An isoleucine set in a loop between an aspartate and a glycine is the most distinctive residue of this site on a bacterial HIT domain-containing protein. The binder is a 125-residue nanobody (VHH). Nothing here is assayed: every structure and every effect on binding is a model's prediction.

Target sequence: MPMFVDTSPPGQCIFCRLVAGEIPAAKVYEDTLTIAFMDIGQVNPGHVLVATRRHAATLLDITPEEAAAVMQTAQRMAQAVRRAFDPPGITLLQANGREGDQTVFHFHMHVVPRHAQDGIALTWPRKEPGPAVLQAYADRLRTALRGDDSVTSGGG

Starting nanobody: EVQLVESGGGLVQPGGSLRLSCAASGFTISTYTMAWFRQAPGKEREGVSGIFIFFGVTYYADSVKGRFTISSDNAKNTVYLQMNSLRPEDTAVYYCARAKDSYYLSLEDTGFYYWGKGTLVTVSS

Modelled complex:
Amino acid sequence: MPMFVDTSPPGQCIFCRLVAGEIPAAKVYEDTLTIAFMDIGQVNPGHVLVATRRHAATLLDITPEEAAAVMQTAQRMAQAVRRAFDPPGITLLQANGREGDQTVFHFHMHVVPRHAQDGIALTWPRKEPGPAVLQAYADRLRTALRGDDSVTSGGG
Amino acid sequence: EVQLVESGGGLVQPGGSLRLSCAASGFTISTYTMAWFRQAPGKEREGVSGIFIFFGVTYYADSVKGRFTISSDNAKNTVYLQMNSLRPEDTAVYYCARAKDSYYLSLEDTGFYYWGKGTLVTVSS
């Protein structure tokens, strides 16, 4: 079950149509699980999108196999970007949910060549909660990883 | 600075036609999804039609399919909504919007970051 609402029109997910060949794309690479193509809204020359071929909205909706394949394809794209464009940096971006700035609800990762003052600002306010609070956060995550929230209830 | 200016609204009789225009400045429309939304008095804003201009992919709300046509003129940096067979329930302020992302094609308003001030369409006998 998707964690976030998929806002794609029924039968009109643009990346699904792209994967199906209904919309042209400057494709770079594809395999059974992934497709890589040039973003038409280039941030900097060489900006590539890597998407799952299967429609799945977010990181929480793809399979572990798909997650691994996307990262491998993204690495392949980054290496090609380095050779072809020689950018001083590369940023990988993948957004999940509206508050994570996702606008296309078909899983994709950006491979973005980066340059000084290119208009991308990856900043966040830092908090300094201290070691005890950090340990408490870690404990909560370890509990969640054990699957204590079973199918029967949120009661424990 | 991104600006969207709607025009072409007015008073029209049921069954009539209007053509709305959205002149864009501060960016080039050709690689963006553009859309029309409308808000009738006392109602939530709703999506009417969208266009992913680069590929000419269009989408319409069920209530306007077959009556409204979205299009663009990249040379004029302008998006159009041709509204035919107008009905009293089409009465609303119509807004032009640009999506946050180049590939966004949805009529959910949360995917649109830039908005015009709107143009009023009144369909009344």

Numbering runs sequentially along each chain and follows no antibody scheme. Edits always refer to the binder, and each trial is compared with the parent, the best design up to that point. The starting design has no reliable placement on the target.

Trial 1, F54Y+D101S, has a neutral predicted effect on binding. It adds a hydroxyl in CDR2 and removes a negative charge in CDR3. The binder's position remains uncertain, so there are no contacts to interpret, and the parent stays.

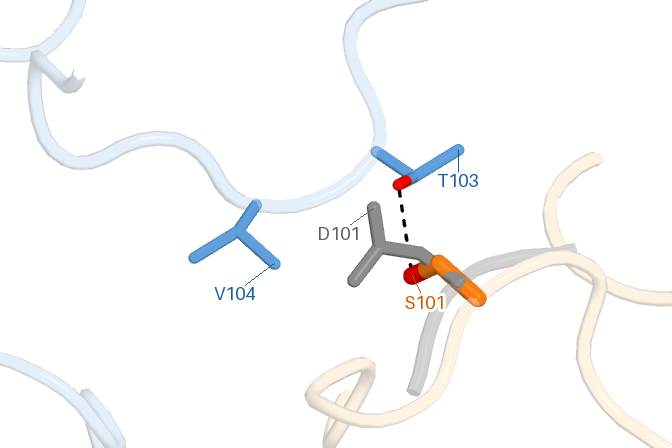
D101S near the target's Thr103 and Val104, with the old side chain gray, the new one orange and target residues blue. Throughout, dashed lines are the polar contacts of just the one model drawn; the text follows the consensus of the predictions, so the two can differ.

In trial 2, were the binder to take on T58N+Y103I+S106E, the expected result would be a loss of binding. The edits place an amide in CDR2 and, in CDR3, remove an aromatic ring and add a charge. Without a dependable pose the cause is unclear, and the variant is dropped.

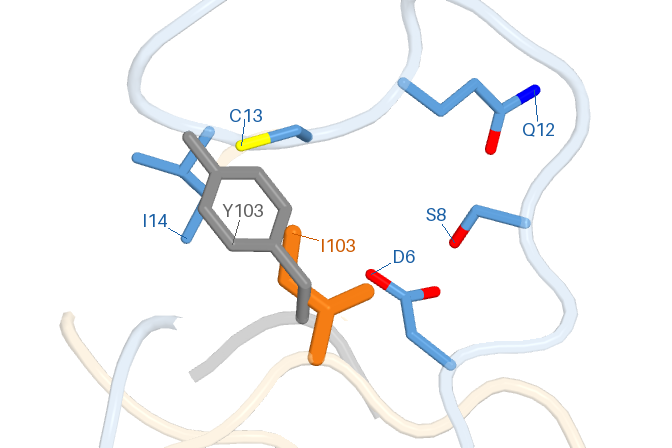
Y103I near the target's Gln12, Cys13 and Ile14, with the old binder laid onto the new pose.

With F54Y+V57I in trial 3, predicted affinity rises and a defined pose appears. In CDR2, Tyr54 rests on the target's Ile40, while Ile57 lies against the target's Arg17 and Ile23. F54Y brought no gain in trial 1, which hints that the larger hydrophobic side chain at 57 matters, although D101S could have masked a benefit there. This variant becomes the parent.

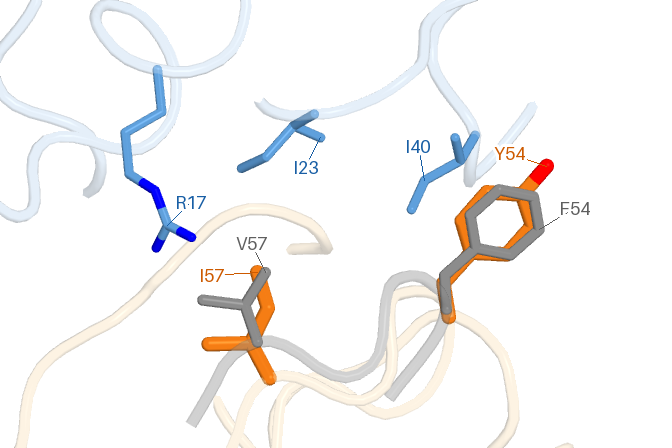
V57I and F54Y with the target's Arg17, Ile23 and Ile40.

Against the parent, the T110Y variant of trial 4 wins on predicted affinity. In CDR3, Thr110 only grazes the target's Arg98. Tyr110 packs against the target's Arg98, Gln102 and Thr103 and hydrogen-bonds to the backbone of the first two. A long ring with a polar tip seems well suited to this polar stretch, and the edit is kept.

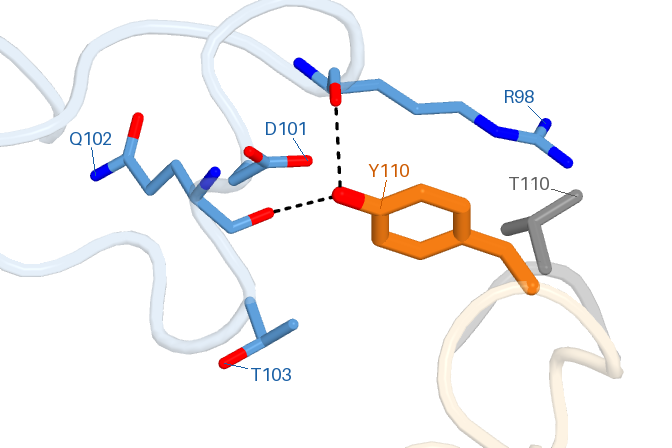
T110Y with the target's Arg98, Asp101, Gln102 and Thr103.

Trial 5, F55Y+E108D, is computed to favor binding. Tyr55 in CDR2 retains the phenylalanine's contacts with the target's Ile23 and Pro24, adding packing on Ile14 and a hydrogen bond to the Pro24 backbone. In CDR3, Glu108 has no steady partner, whereas the shorter Asp108 forms a salt bridge with the target's Arg98 and touches its Thr7. The binder's Tyr59 also reaches the target's Pro9. Either edit could explain the gain, and both carry forward.

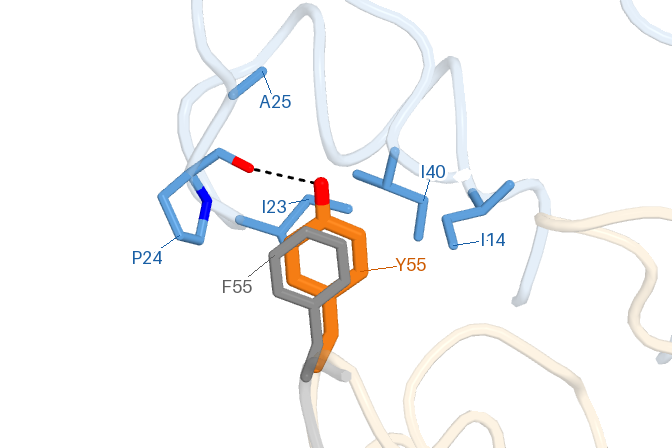
F55Y with the target's Ile14, Ile23, Pro24 and Ile40.

In trial 6, adopting T31V+F52L would bring a predicted improvement in binding. Thr31 in CDR1 just brushes the target's Ile40, while the similarly sized but nonpolar Val31 packs on both Ile40 and Gly41. Leu52 in CDR2 gives up most of the phenylalanine's contact with the target's Ile14 and Ile40. The binder's Tyr55 now reaches Ile40, perhaps using the freed space, and its Tyr59 leaves Pro9. The pair is retained.

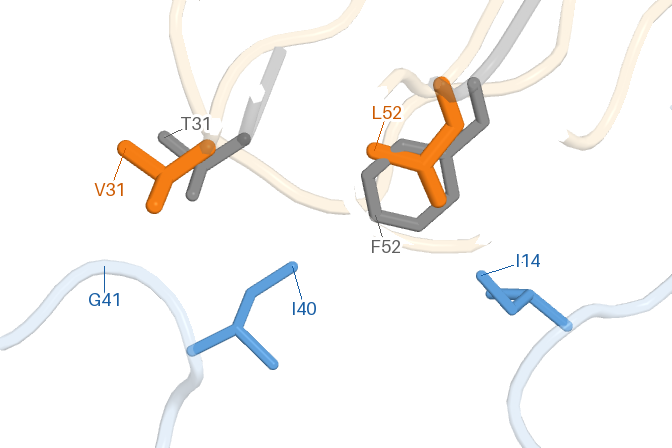
F52L and T31V with the target's Ile14, Ile40 and Gly41.

With L105Q in trial 7, modelled affinity stays about where it was. Like the leucine, Gln105 in CDR3 lies on the target's Ile14, and it adds hydrogen bonds to the backbone of Gln12 and Ile14. Lost packing by the binder's Ile57 and Asp101, or the cost of stripping water from an amide, may offset those bonds. The parent is unchanged.

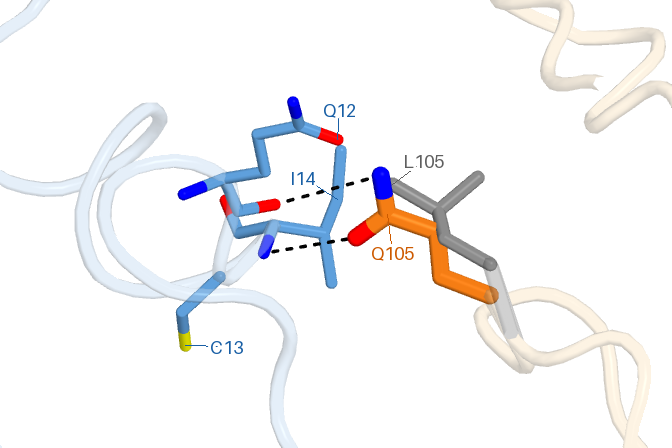
L105Q with the target's Gln12, Cys13 and Ile14.

The V31T+Y103I+S106L variant of trial 8 loses heavily to the parent on predicted affinity. The parent's Tyr103, in CDR3, sits among the target's Ile14, Phe15, Ile40 and Leu49 and hydrogen-bonds to the Ile40 backbone. Ile103 touches the target's Val104 but forfeits that bond, Phe15 and Leu49. Thr31 loosens the hold on Ile40 and Gly41, and CDR2 sheds contacts with Ile23 and Pro24. Leu106 packs on the target's Thr7, apparently too little to compensate, and the set is discarded.

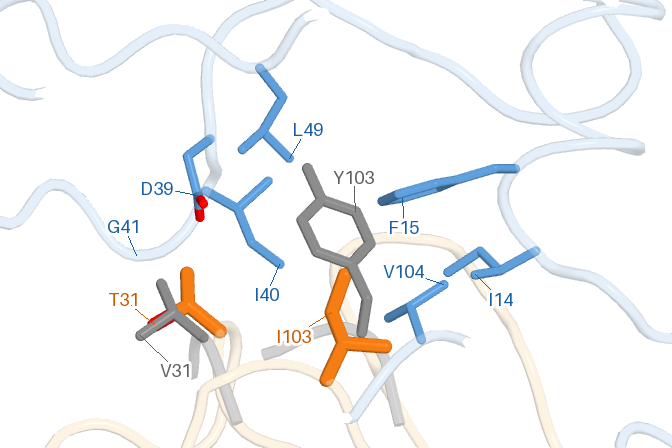
Y103I and V31T with the target's Ile14, Phe15, Ile40, Gly41 and Leu49.

Trial 9, Y103R+S106N, has a strongly unfavorable predicted effect. Arg103 keeps the target's Ile14 and Phe15 and forms a salt bridge with Asp39, but loses Ile40 and Leu49. Asn106 hydrogen-bonds to the target's Thr7, while CDR2 again loosens. New polar bonds seem a poor exchange for a ring in a hydrophobic pocket, and neither edit is kept.

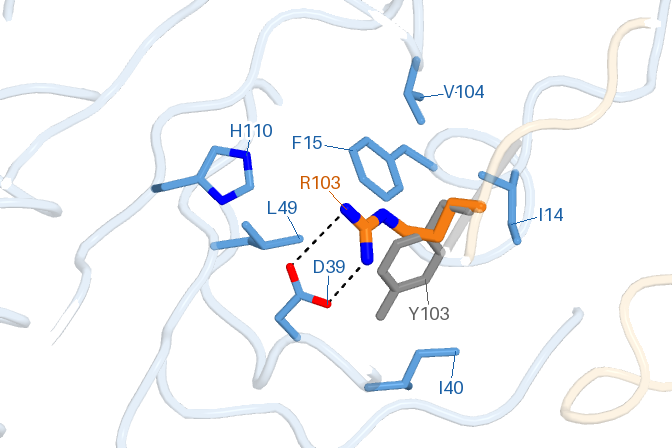
Y103R with the target's Ile14, Phe15, Asp39, Ile40 and Leu49.

Were the binder to take on V31I+D101F+Y103N, as in trial 10, a large loss of binding would be expected. The small Asn103 packs only on the target's Phe15 and Ile40, without the backbone bond. Phe101 touches the target's Thr103 but cannot make the aspartate's hydrogen bond, and Ile31 meets Ile40 and Gly41 more lightly than valine does. Despite some gains elsewhere, all three positions lose something, so none can be singled out. The parent stands.

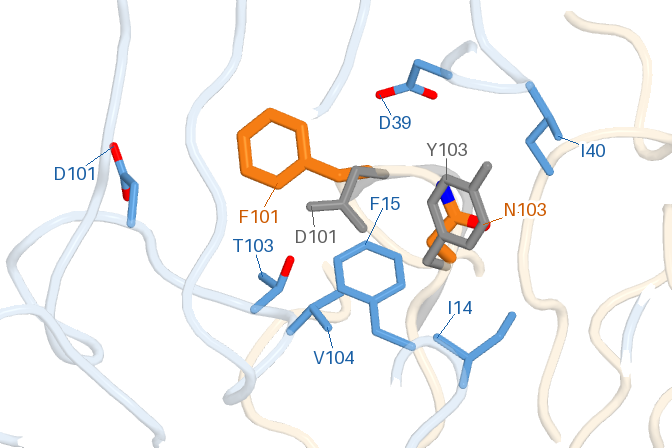
Y103N and D101F with the target's Phe15, Ile40 and Thr103.

With the CDR3 edits S102G+L105Q+Y113D in trial 11, computed affinity rises. Gly102 largely withdraws from the target's Ile40, and position 113 has no stable contact before or after. Gln105 makes the backbone bonds seen in trial 7 and also packs on the target's Pro9. The binder's Leu52 gains packing on Ile14 and its Tyr103 on Val104, while CDR2 loses Pro24 and the Ile57 contact with Ile23. Since L105Q alone was neutral, the gain probably needs at least one of its companions, perhaps through glycine letting the loop settle. All three enter the parent.

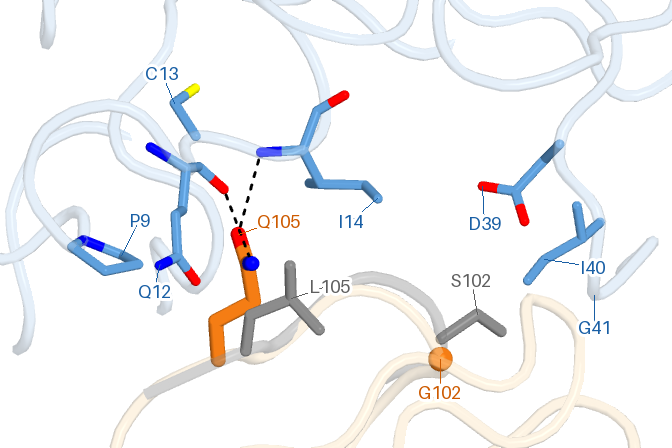
L105Q and S102G with the target's Pro9, Gln12, Ile14 and Ile40.

Against the parent, the Q105D+Y110T variant of trial 12 loses on modelled affinity. The shorter Asp105 keeps its packing and backbone bond at the target's Ile14 but misses Pro9 and Gln12. Thr110 retains only packing on the target's Arg98, giving up the backbone bonds gained in trial 4. Both changes plausibly contribute, and both are set aside.

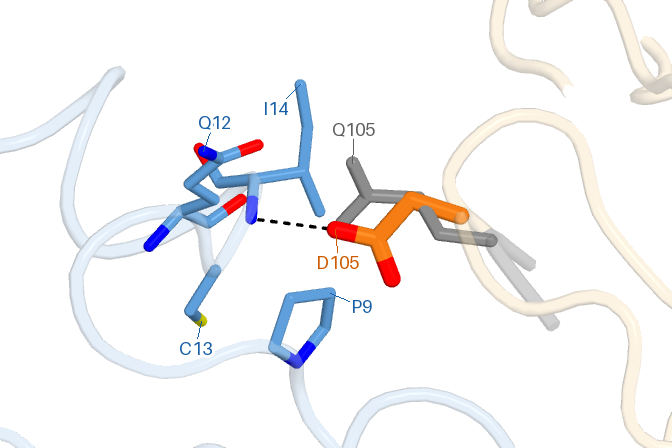
Q105D with the target's Pro9, Gln12, Cys13 and Ile14.

Trial 13, Y55F+Y103E, is predicted to be unfavorable for binding. Phe55 touches the same target residues as the tyrosine, which points to position 103. There, glutamate keeps the target's Ile14 and Ile40 but loses Phe15, Leu49, Val104 and the backbone bond, and brings a like charge close to Asp39. The parent is retained.

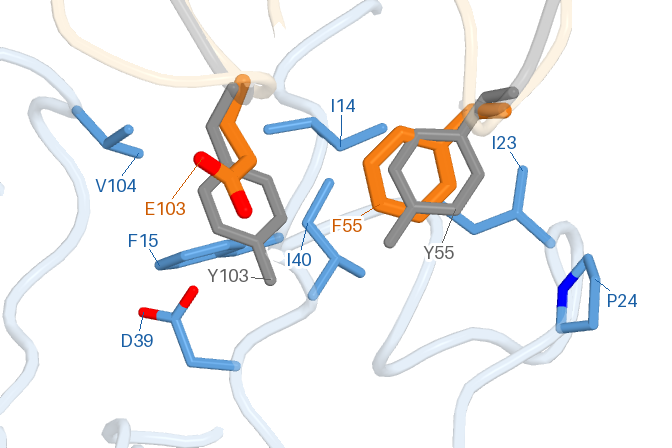
Y103E and Y55F with the target's Ile14, Phe15, Ile23, Asp39 and Ile40.

In trial 14, adopting Q105V+Y110T would mean a predicted loss of binding. Val105 rests on the target's Ile14, but lacks the glutamine's hydrogen bonds and its reach to Pro9. Thr110 again holds only the target's Arg98. This shared reversion could account for the declines both here and in trial 12, leaving the cost at 105 uncertain. The variant is dropped.

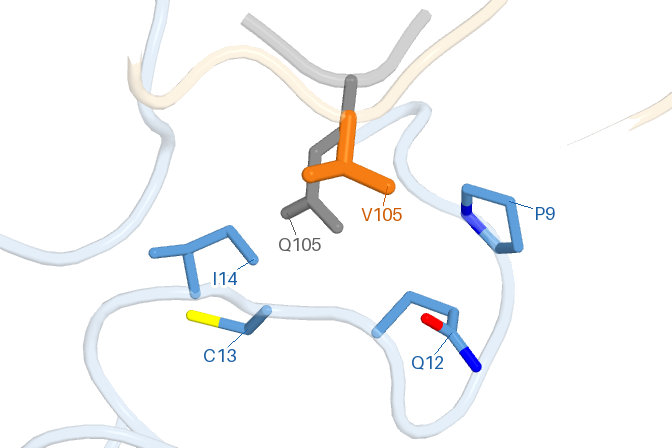
Q105V with the target's Pro9, Gln12, Cys13 and Ile14.

With Y54L+Y55I+G102F in trial 15, predicted affinity falls sharply. Leu54 still meets the target's Ile40, but Ile55 holds only Ile14 and Ile23. Phe102 now covers Ile40 and Gly41, while the binder's Val31 loses Gly41, its Leu52 loses Ile14 and its Asp101 loses the bond to the target's Thr103. The new ring may crowd its neighbors, though removing two tyrosines could matter as much. The edits are not kept.

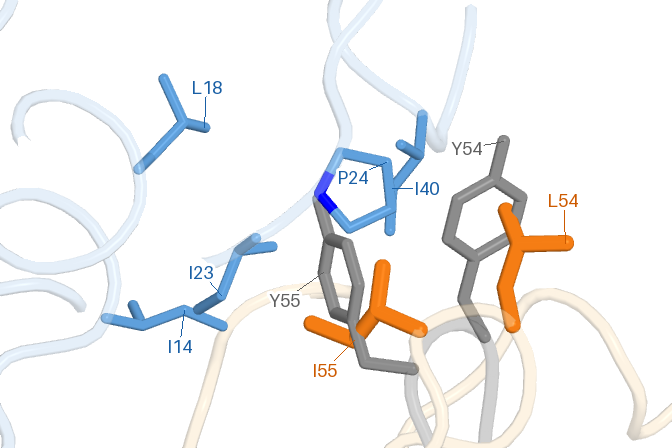
Y55I and Y54L with the target's Ile14, Ile23, Pro24 and Ile40.

The best design overall comes from trial 11 and carries T31V+F52L+F54Y+F55Y+V57I+S102G+L105Q+E108D+T110Y+Y113D. Its interface is modelled with confidence, and its predicted binding is far better than that of the start.

Final sequence: EVQLVESGGGLVQPGGSLRLSCAASGFTISVYTMAWFRQAPGKEREGVSGILIYYGITYYADSVKGRFTISSDNAKNTVYLQMNSLRPEDTAVYYCARAKDGYYQSLDDYGFDYWGKGTLVTVSS

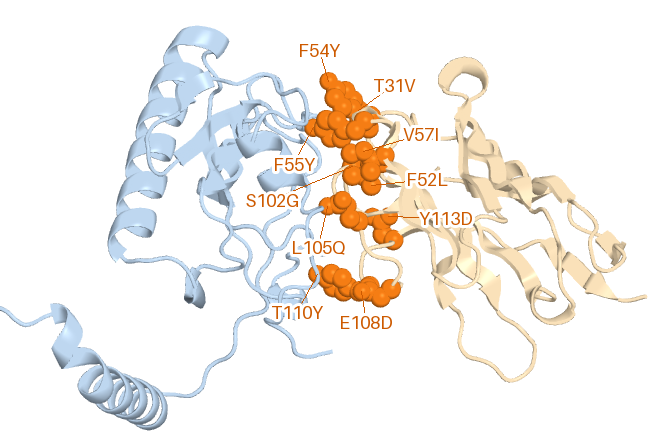
The final complex, with the target pale blue, the binder pale orange and side chains that differ from the start as orange spheres.

The predictions favor a binder that surrounds the target's Ile14 and Ile40 with hydrophobic side chains: tyrosines at binder positions 54 and 55, with the smaller Val31 and Leu52 alongside. Tyrosine at 103 appears central, filling the pocket that extends to the target's Phe15, Leu49 and Val104 while bonding to backbone. Every variant replacing it fares worse, although each also carries other edits.

On the polar side, the models favor tyrosine at 110, the only gain isolated by a single edit, and aspartate at 108, both facing the target's Arg98. The binder's Asp101 bonds to the target's Thr103, and Gln105, alongside Gly102, bonds to the backbone of the target's Gln12 and Ile14. The predictions argue against charged or smaller residues at 103, threonine at 110 and, less certainly, bulk at 102 together with loss of the rings at 54 and 55.